A phenylalanine in a loop, with leucines and valines on the helices nearby, marks this site on the RteC protein of Chryseobacterium. The binder is a 63-residue minibinder. All structures and effects on binding here are computed, not measured.

Target sequence: MRHCFVTRQNTVLTWTASKSSLVELLYALHLSKSFNGGNIEFGEIVKAVESVLKIDLGNFYKTVSEIKSRKITKTKFLQLLSDNLINEIKD

Starting binder: SEDEKELRRLFKKILELFKEEKVPNAVAFAGALLQALIDFNNGKSEDEILEEVKKRIERAKAQ

Computed backbone of the complex, before any changes:
């Protein structure tokens, strides 16, 4: 039996939250060393995600700076994700 | 499309693994989904993708 790998063209997922929420998520993943054991630059992560999701995150370093400057609720999107996951995991 | 259906099935399996292992870590879950999407787009098999997810779940449990 022949086994053949075919690179998929996939446009089925669309990011519908804000771009700043995506940058917040990607930066949190970078800080937690979630890709390549941390041996990857943040910009490389962003480029990979932009390619897969067909989205332009613009000046994402500026967006990170804006996130870091938040005084009270720095990670609104991460908190939303946590709340939703916790609710789903409960029976 | 068939790719869309397959990806949805894969994401459901990943969620079920996080539920079974009782891992309520949203960052770890999001990272696992994003890596699975990248691997899926690069043509990796479901077994290869889920093996990476299981490793991520074990790392999340060790924290």
């Amino acid at each position: 039996m022949r086994h053949c790998f075919v690179t998929r063209q996939n446009t089925v997922l669309t990011w519908t939250a804000s771009k700043s929420s995506l940058v917040e998520l990607l930066y949190a993943l970078h800080l937690s060393k979630s890709f390549n054991g941390g041996n990857i630059e943040f910009g490389e992560i962003v480029k990979a995600v932009e390619s897969v999701l067909k989205i332009d995150l613009g000046n994402f370093y500026k967006t990170v700076s804006e996130i870091k400057s938040r005084k009270i609720t720095k990670t609104k999107f991460l908190q939303l994700l946590s709340d939703n996951l916790i609710n789903e995991i409960k029976d | 499309s068939e790719d869309e259906k397959e990806l949805r099935r894969l994401f459901k399996k990943i969620l079920e693994l996080f539920k079974e292992e009782k891992v309520p870590n949203a960052v770890a879950f999001a990272g696992a989904l994003l890596q699975a999407l990248i691997d899926f787009n690069n043509g990796k098999s479901e077994d290869e993708i889920l093996e990476e997810v299981k490793k991520r779940i074990e790392r999340a449990k060790a924290q």

Each round mutates the baseline, the best binder so far.

Problem 1. How does the starting binder respond to Val27Ala and Phe29Tyr?

Solution. It ranks worse. In the baseline's second helix, Val27 rests against target Leu29, and Phe29 against target Leu85. Alanine offers less nonpolar surface and tyrosine adds a hydroxyl, but the variant has no reliable pose to show which matters.

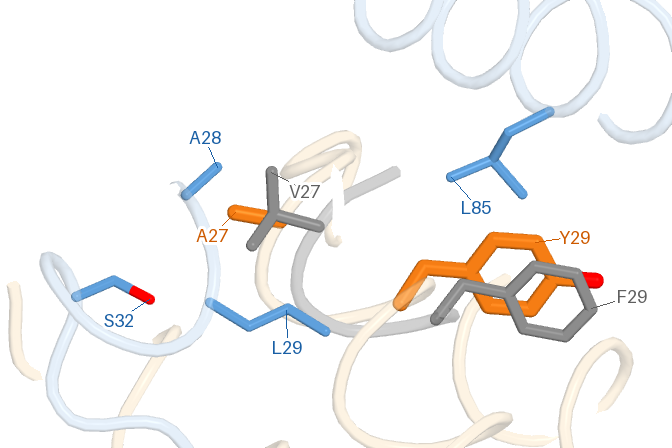
Val27Ala and Phe29Tyr near target Leu29 and Leu85, with old side chains gray, new ones orange and target residues blue. These views use one predicted model apiece and draw its polar contacts as dashes; a bond that most other predictions lack is treated as absent in the text.

Problem 2. What follows from Glu4Lys and Leu37Arg?

Solution. Predicted binding is reduced. Binder Glu4 only grazes target Val12, whereas binder Leu37 lies against target Leu13 and Val52. A charge between those nonpolar side chains is the likelier problem, though the variant's placement is uncertain.

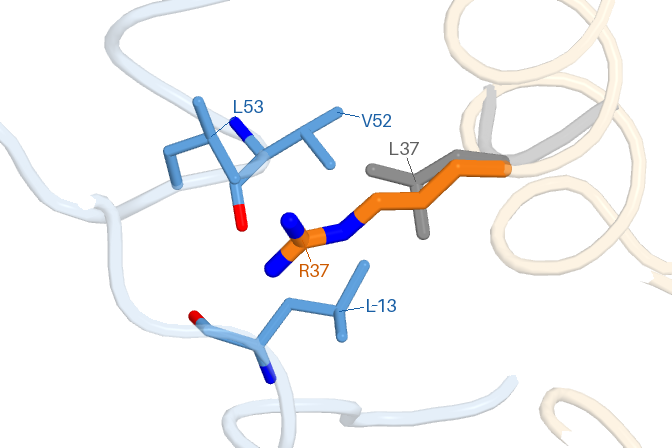
Leu37Arg, overlaid on the earlier design's pose, with target Leu13, Val52 and Leu53.

Problem 3. What do Asp3Asn and Lys19Phe do?

Solution. The pair is expected to reduce affinity. Binder Asp3 has no stable contact, but Lys19, also in the first helix, forms a salt bridge with target Glu88 and touches Ile89. Phenylalanine cannot pair with a charge, a plausible cost that no dependable pose confirms.

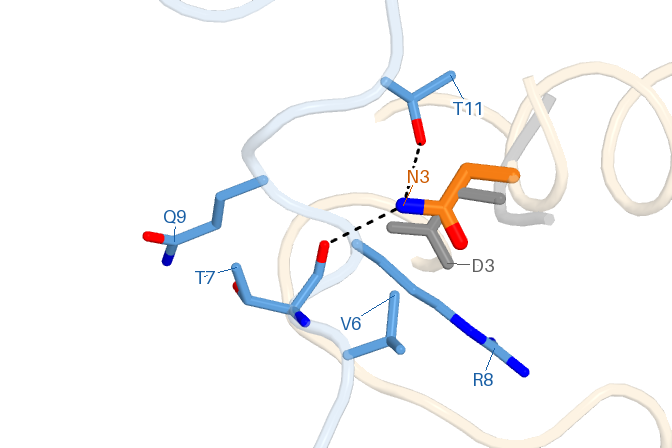
Asp3Asn beside target residues Val6 to Gln9 and Thr11.

Problem 4. How does Phe29Tyr fare alongside Lys5Glu?

Solution. The variant ranks worse, again without a trustworthy pose. Binder Lys5 has no lasting target contact, while Phe29 meets target Leu85. Tyrosine now features in two setbacks, but never alone, so its own effect remains unknown.

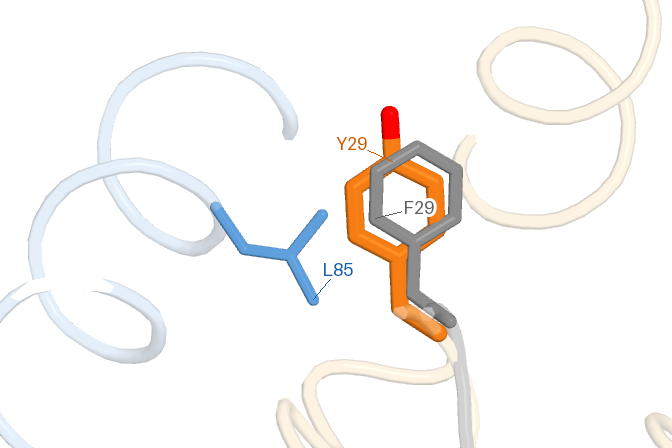
Phe29Tyr beside target Leu85.

Problem 5. What is the effect of Asp3Glu with Glu6Gln?

Solution. Predicted binding is essentially unchanged. Neither first-helix residue holds a steady contact in the baseline, which fits the result, although the variant's pose is unsure. The starting binder remains the baseline.

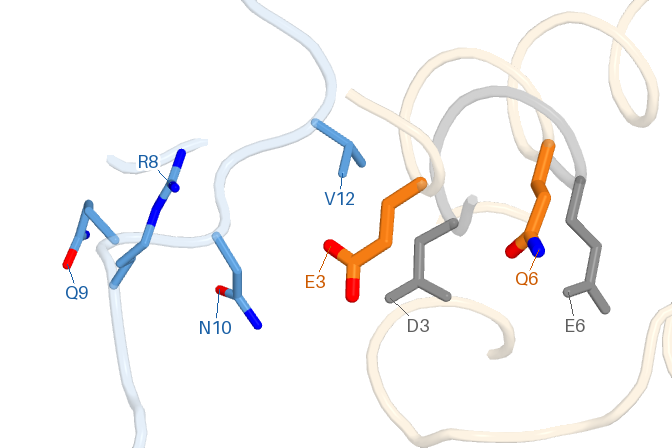
Asp3Glu and Glu6Gln near target Arg8, Gln9, Asn10 and Val12.

Problem 6. What happens with Ile38Phe and Phe40Trp in the second helix?

Solution. The modelled interface improves greatly. Binder Ile38 only brushes target Val52, whereas Phe38 reaches target Phe35, Ala48, Val49 and Val52, apparently filling a hydrophobic hollow. Binder Phe40 has no steady partner, but Trp40 lies against target Arg8 and Val12 and makes a backbone hydrogen bond to Arg8. Either could account for much of the gain, and both enter the baseline.

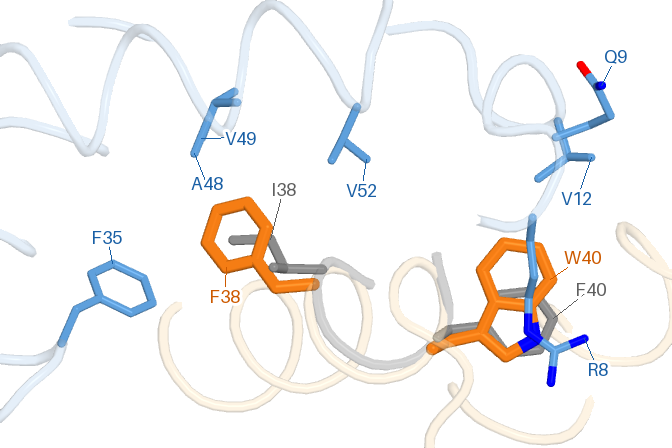
Ile38Phe and Phe40Trp with target Arg8, Val12, Phe35, Ala48, Val49 and Val52.

Problem 7. How does this baseline take Phe29Met and Arg56His?

Solution. It ranks far worse and yields no reliable pose. Methionine removes the ring that meets target Leu85. In the binder's third helix, histidine may be too short to keep Arg56's hydrogen bond to the backbone of target Ser34. The two effects cannot be separated.

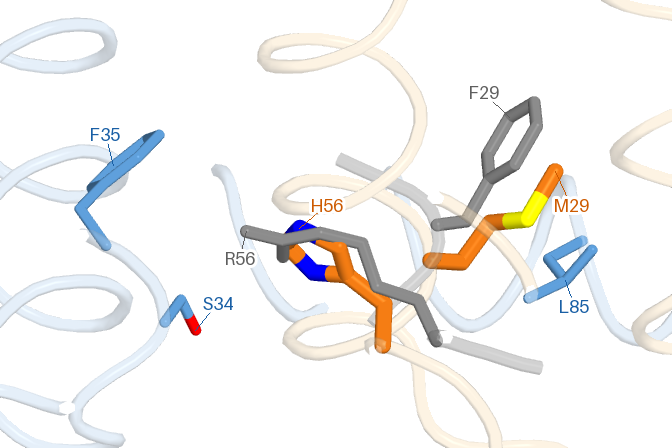
Phe29Met and Arg56His with target Ser34, Phe35 and Leu85.

Problem 8. What comes of Asn25Val and Trp40Arg?

Solution. They are predicted to diminish binding sharply. Binder Asn25, in a loop, hardly reaches target Leu85, while Trp40 covers target Arg8 and Val12. Arginine would remove that broad ring and bring a like charge toward Arg8, though the pose is too uncertain to confirm repulsion.

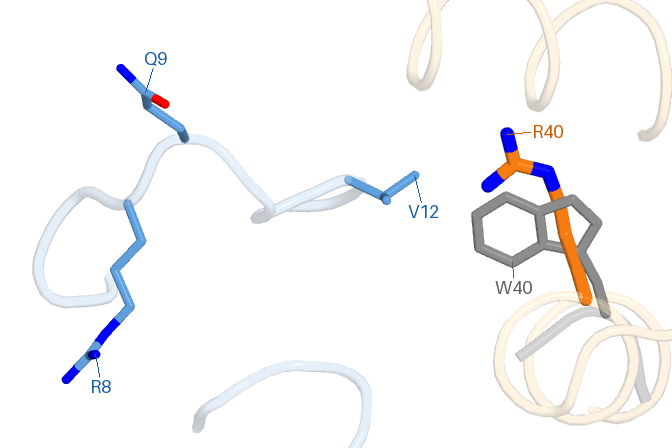
Trp40Arg beside target Arg8, Gln9 and Val12.

Problem 9. What do Glu6Pro and Leu15Met do to the binder?

Solution. Predicted binding is greatly reduced. In this baseline, binder Glu6 forms a salt bridge with target Arg8, and binder Leu15 leans on target Glu88. Proline removes the charge and tends to disrupt helices, making it the stronger suspect, but no convincing pose emerges.

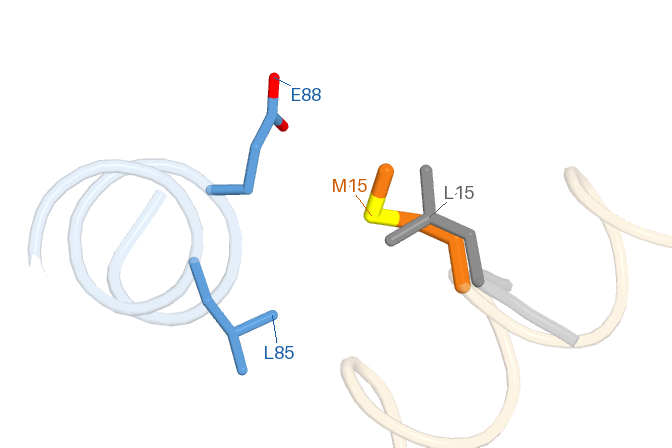
Leu15Met beside target Leu85 and Glu88.

Problem 10. How do Pro24Val and Trp40Phe compare with the baseline?

Solution. They rank worse. In the binder's loop, Pro24 skims target Leu85, Ile86 and Ile89, while Val24 settles against Ile89 and Lys90. Binder Phe40 keeps the packing and backbone hydrogen bond with target Arg8 but loses Val12. The smaller ring may be responsible, as may the loss of proline's rigidity.

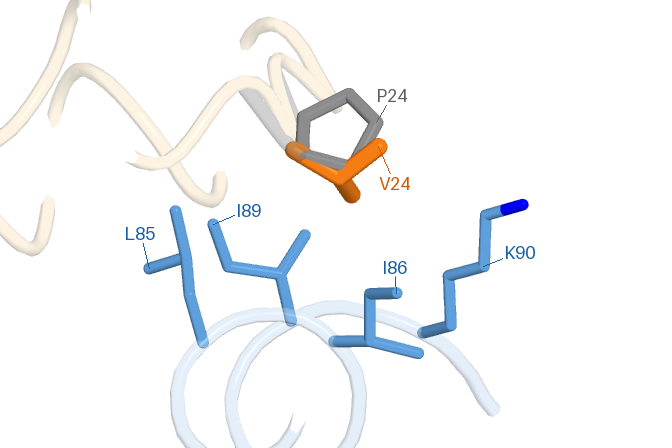
Pro24Val near target Leu85, Ile86, Ile89 and Lys90.

Problem 11. What results from Glu6Asp and Phe38Met?

Solution. The modelled interface deteriorates severely. The shorter binder Asp6 loses the salt bridge with target Arg8. Binder Met38 retains target Phe35 but gives up Ala48, Val49 and Val52, suggesting that a flexible chain fills this space less well than a ring. Binder Trp40 also loses target Val12. New contacts, from binder Leu37 to target Asn10 and binder Lys44 to target Arg8, do not compensate.

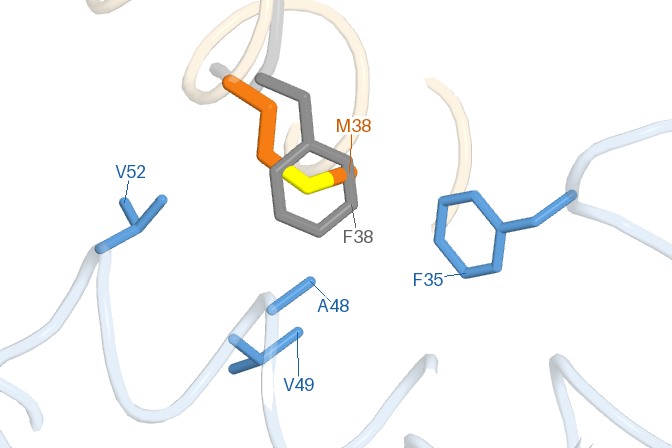
Phe38Met with target Phe35, Ala48, Val49 and Val52.

Problem 12. What about Asn41His and Asn42Ala, at the end of the second helix?

Solution. These are expected to enhance affinity. Binder Asn41 makes only glancing contact with target Arg8 and Val52. His41 rests on Val52 and forms a backbone-to-backbone hydrogen bond with target Thr7. Binder Ala42 lightly touches target Phe5 and Thr7, where Asn42 has no regular partner. The pair may let the target's loop lie closer, and both are carried forward.

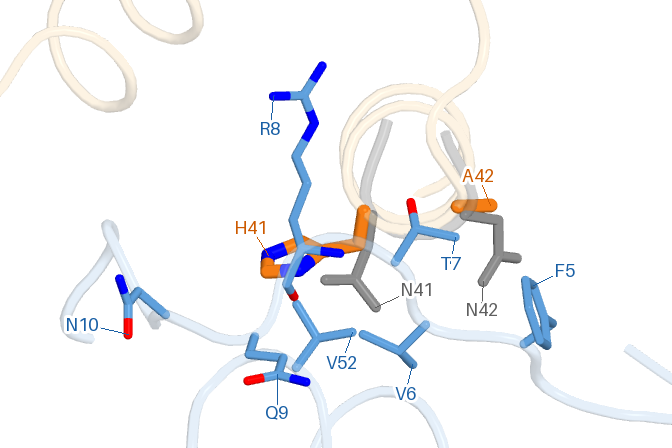
Asn41His and Asn42Ala with target residues Phe5 to Asn10 and Val52.

Problem 13. How does the binder fare with Pro24Arg and Gln35Tyr?

Solution. It ranks much worse. Binder Arg24 sits against target Ile89 and Tyr35 against target Phe35, where the old residues touch only lightly, so the contacts do not explain the drop. Both replacements of Pro24 accompany setbacks, hinting that the loop benefits from proline.

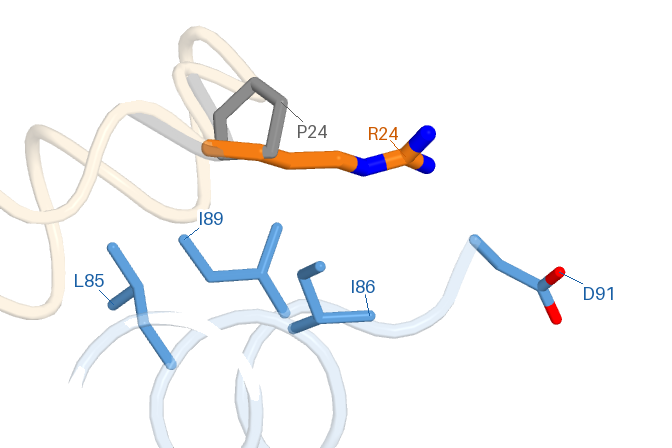
Pro24Arg near target Leu85, Ile86, Ile89 and Asp91.

Problem 14. What does Leu7Val do together with Phe29Tyr?

Solution. Predicted binding is improved. Binder Val7 keeps Leu7's contacts with target Val12 and Leu13, and Tyr29 keeps the contact with target Leu85. Elsewhere, binder Asp3 gains a hydrogen bond to target Asn10 and binder Lys22 meets target Ile89, perhaps through a small shift in seating. Rounds 1 and 4 therefore do not rule out tyrosine, although its partner and baseline differ here. Both mutations join the baseline.

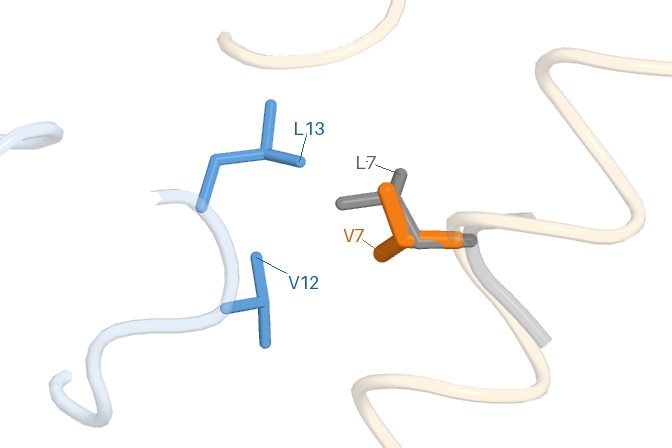
Leu7Val beside target Val12 and Leu13.

Problem 15. What changes with Lys22Trp and Val27Ile?

Solution. The ranking stays about level. Binder Trp22 meets target Ile89 as lysine does. Binder Ile27 adds target Leu78 to valine's faint contacts with Ala28, Leu29, Ser32 and Ser34. Meanwhile, packing lapses between binder Val7 and target Leu13, and between binder Lys19 and target Glu88. The extra bulk brings no evident benefit, and the baseline stands.

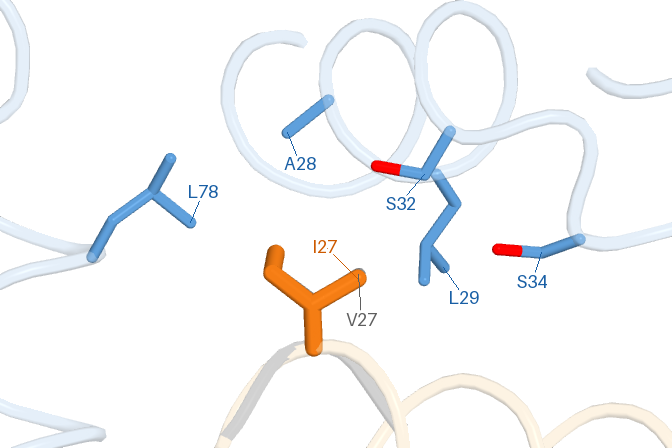
Val27Ile with target Ala28, Leu29, Ser32, Ser34 and Leu78.

Problem 16. How do Phe11Tyr and Leu15Lys affect the first helix's interface?

Solution. The modelled interface deteriorates. Binder Tyr11 still meets target Leu13, Lys15 adds a salt bridge to leucine's packing on target Glu88, and binder Asp3 gains packing on target Asn10. These contacts do not account for the decline. One possibility is the cost of stripping water from the new polar groups.

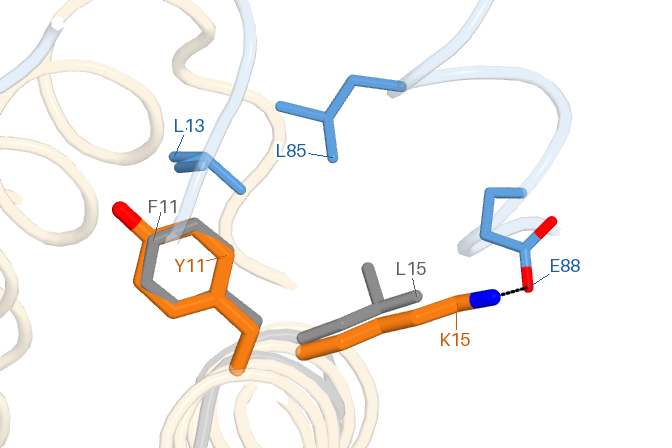
Leu15Lys and Phe11Tyr with target Leu13, Leu85 and Glu88.

Problem 17. What follows from Asp3Tyr and Lys19Arg?

Solution. The pair is predicted to diminish binding greatly, and no dependable pose results. Tyrosine replaces the binder aspartate that hydrogen-bonds to target Asn10. Arginine keeps the charge of binder Lys19 but may fit differently against target Glu88 and Ile89. Either change could be responsible.

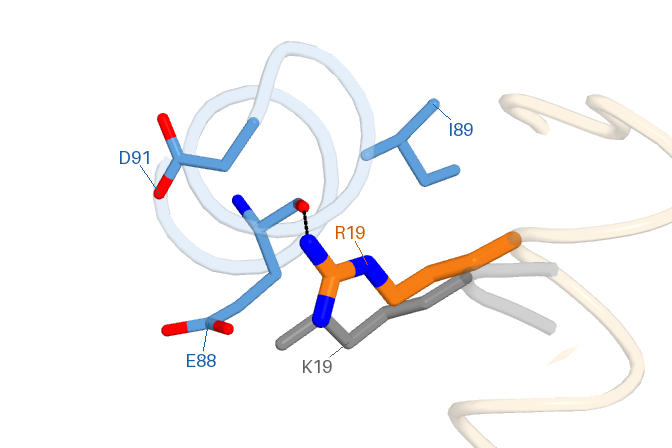
Lys19Arg near target Glu88, Ile89 and Asp91.

The best design is that of round 14, carrying Leu7Val, Phe29Tyr, Ile38Phe, Phe40Trp, Asn41His and Asn42Ala. It ranks far better than the start, and its interface is predicted with confidence.

Final binder: SEDEKEVRRLFKKILELFKEEKVPNAVAYAGALLQALFDWHAGKSEDEILEEVKKRIERAKAQ

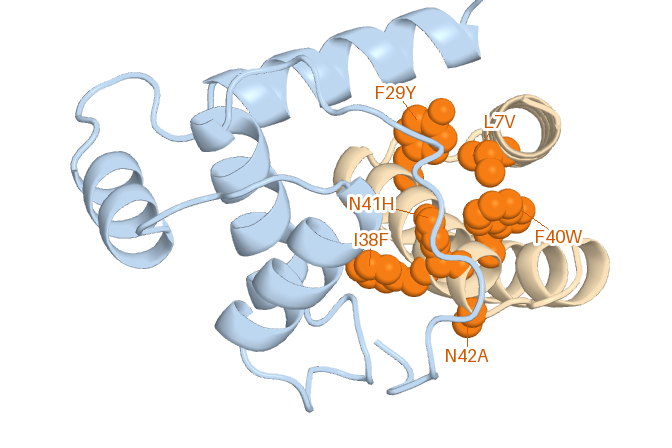
The final complex, with the target pale blue, the binder pale orange and side chains that differ from the start as orange spheres.

For this target, the predictions favor a hydrophobic second helix. Binder Phe38 fits among target Phe35, Ala48, Val49 and Val52, supported by leucines at binder positions 34 and 37. Binder Trp40 covers target Arg8 and Val12, while His41 and a small residue at 42 accompany backbone hydrogen bonds with the target loop around Thr7. They also favor an aromatic ring at binder position 29 against target Leu85, and nonpolar side chains at 7 and 11 against target Leu13.

Around that core, the preferred designs keep binder Leu15 and Lys19 at target Glu88, Asp3 near target Asn10, Arg56 at the backbone of target Ser34, and Pro24 in the loop. Since every mutation comes in a pair, the cautions are provisional: avoid arginine at binder positions 37 and 40, methionine in place of the rings at 29 and 38, and proline within the first helix. An added contact or salt bridge does not by itself ensure better predicted binding.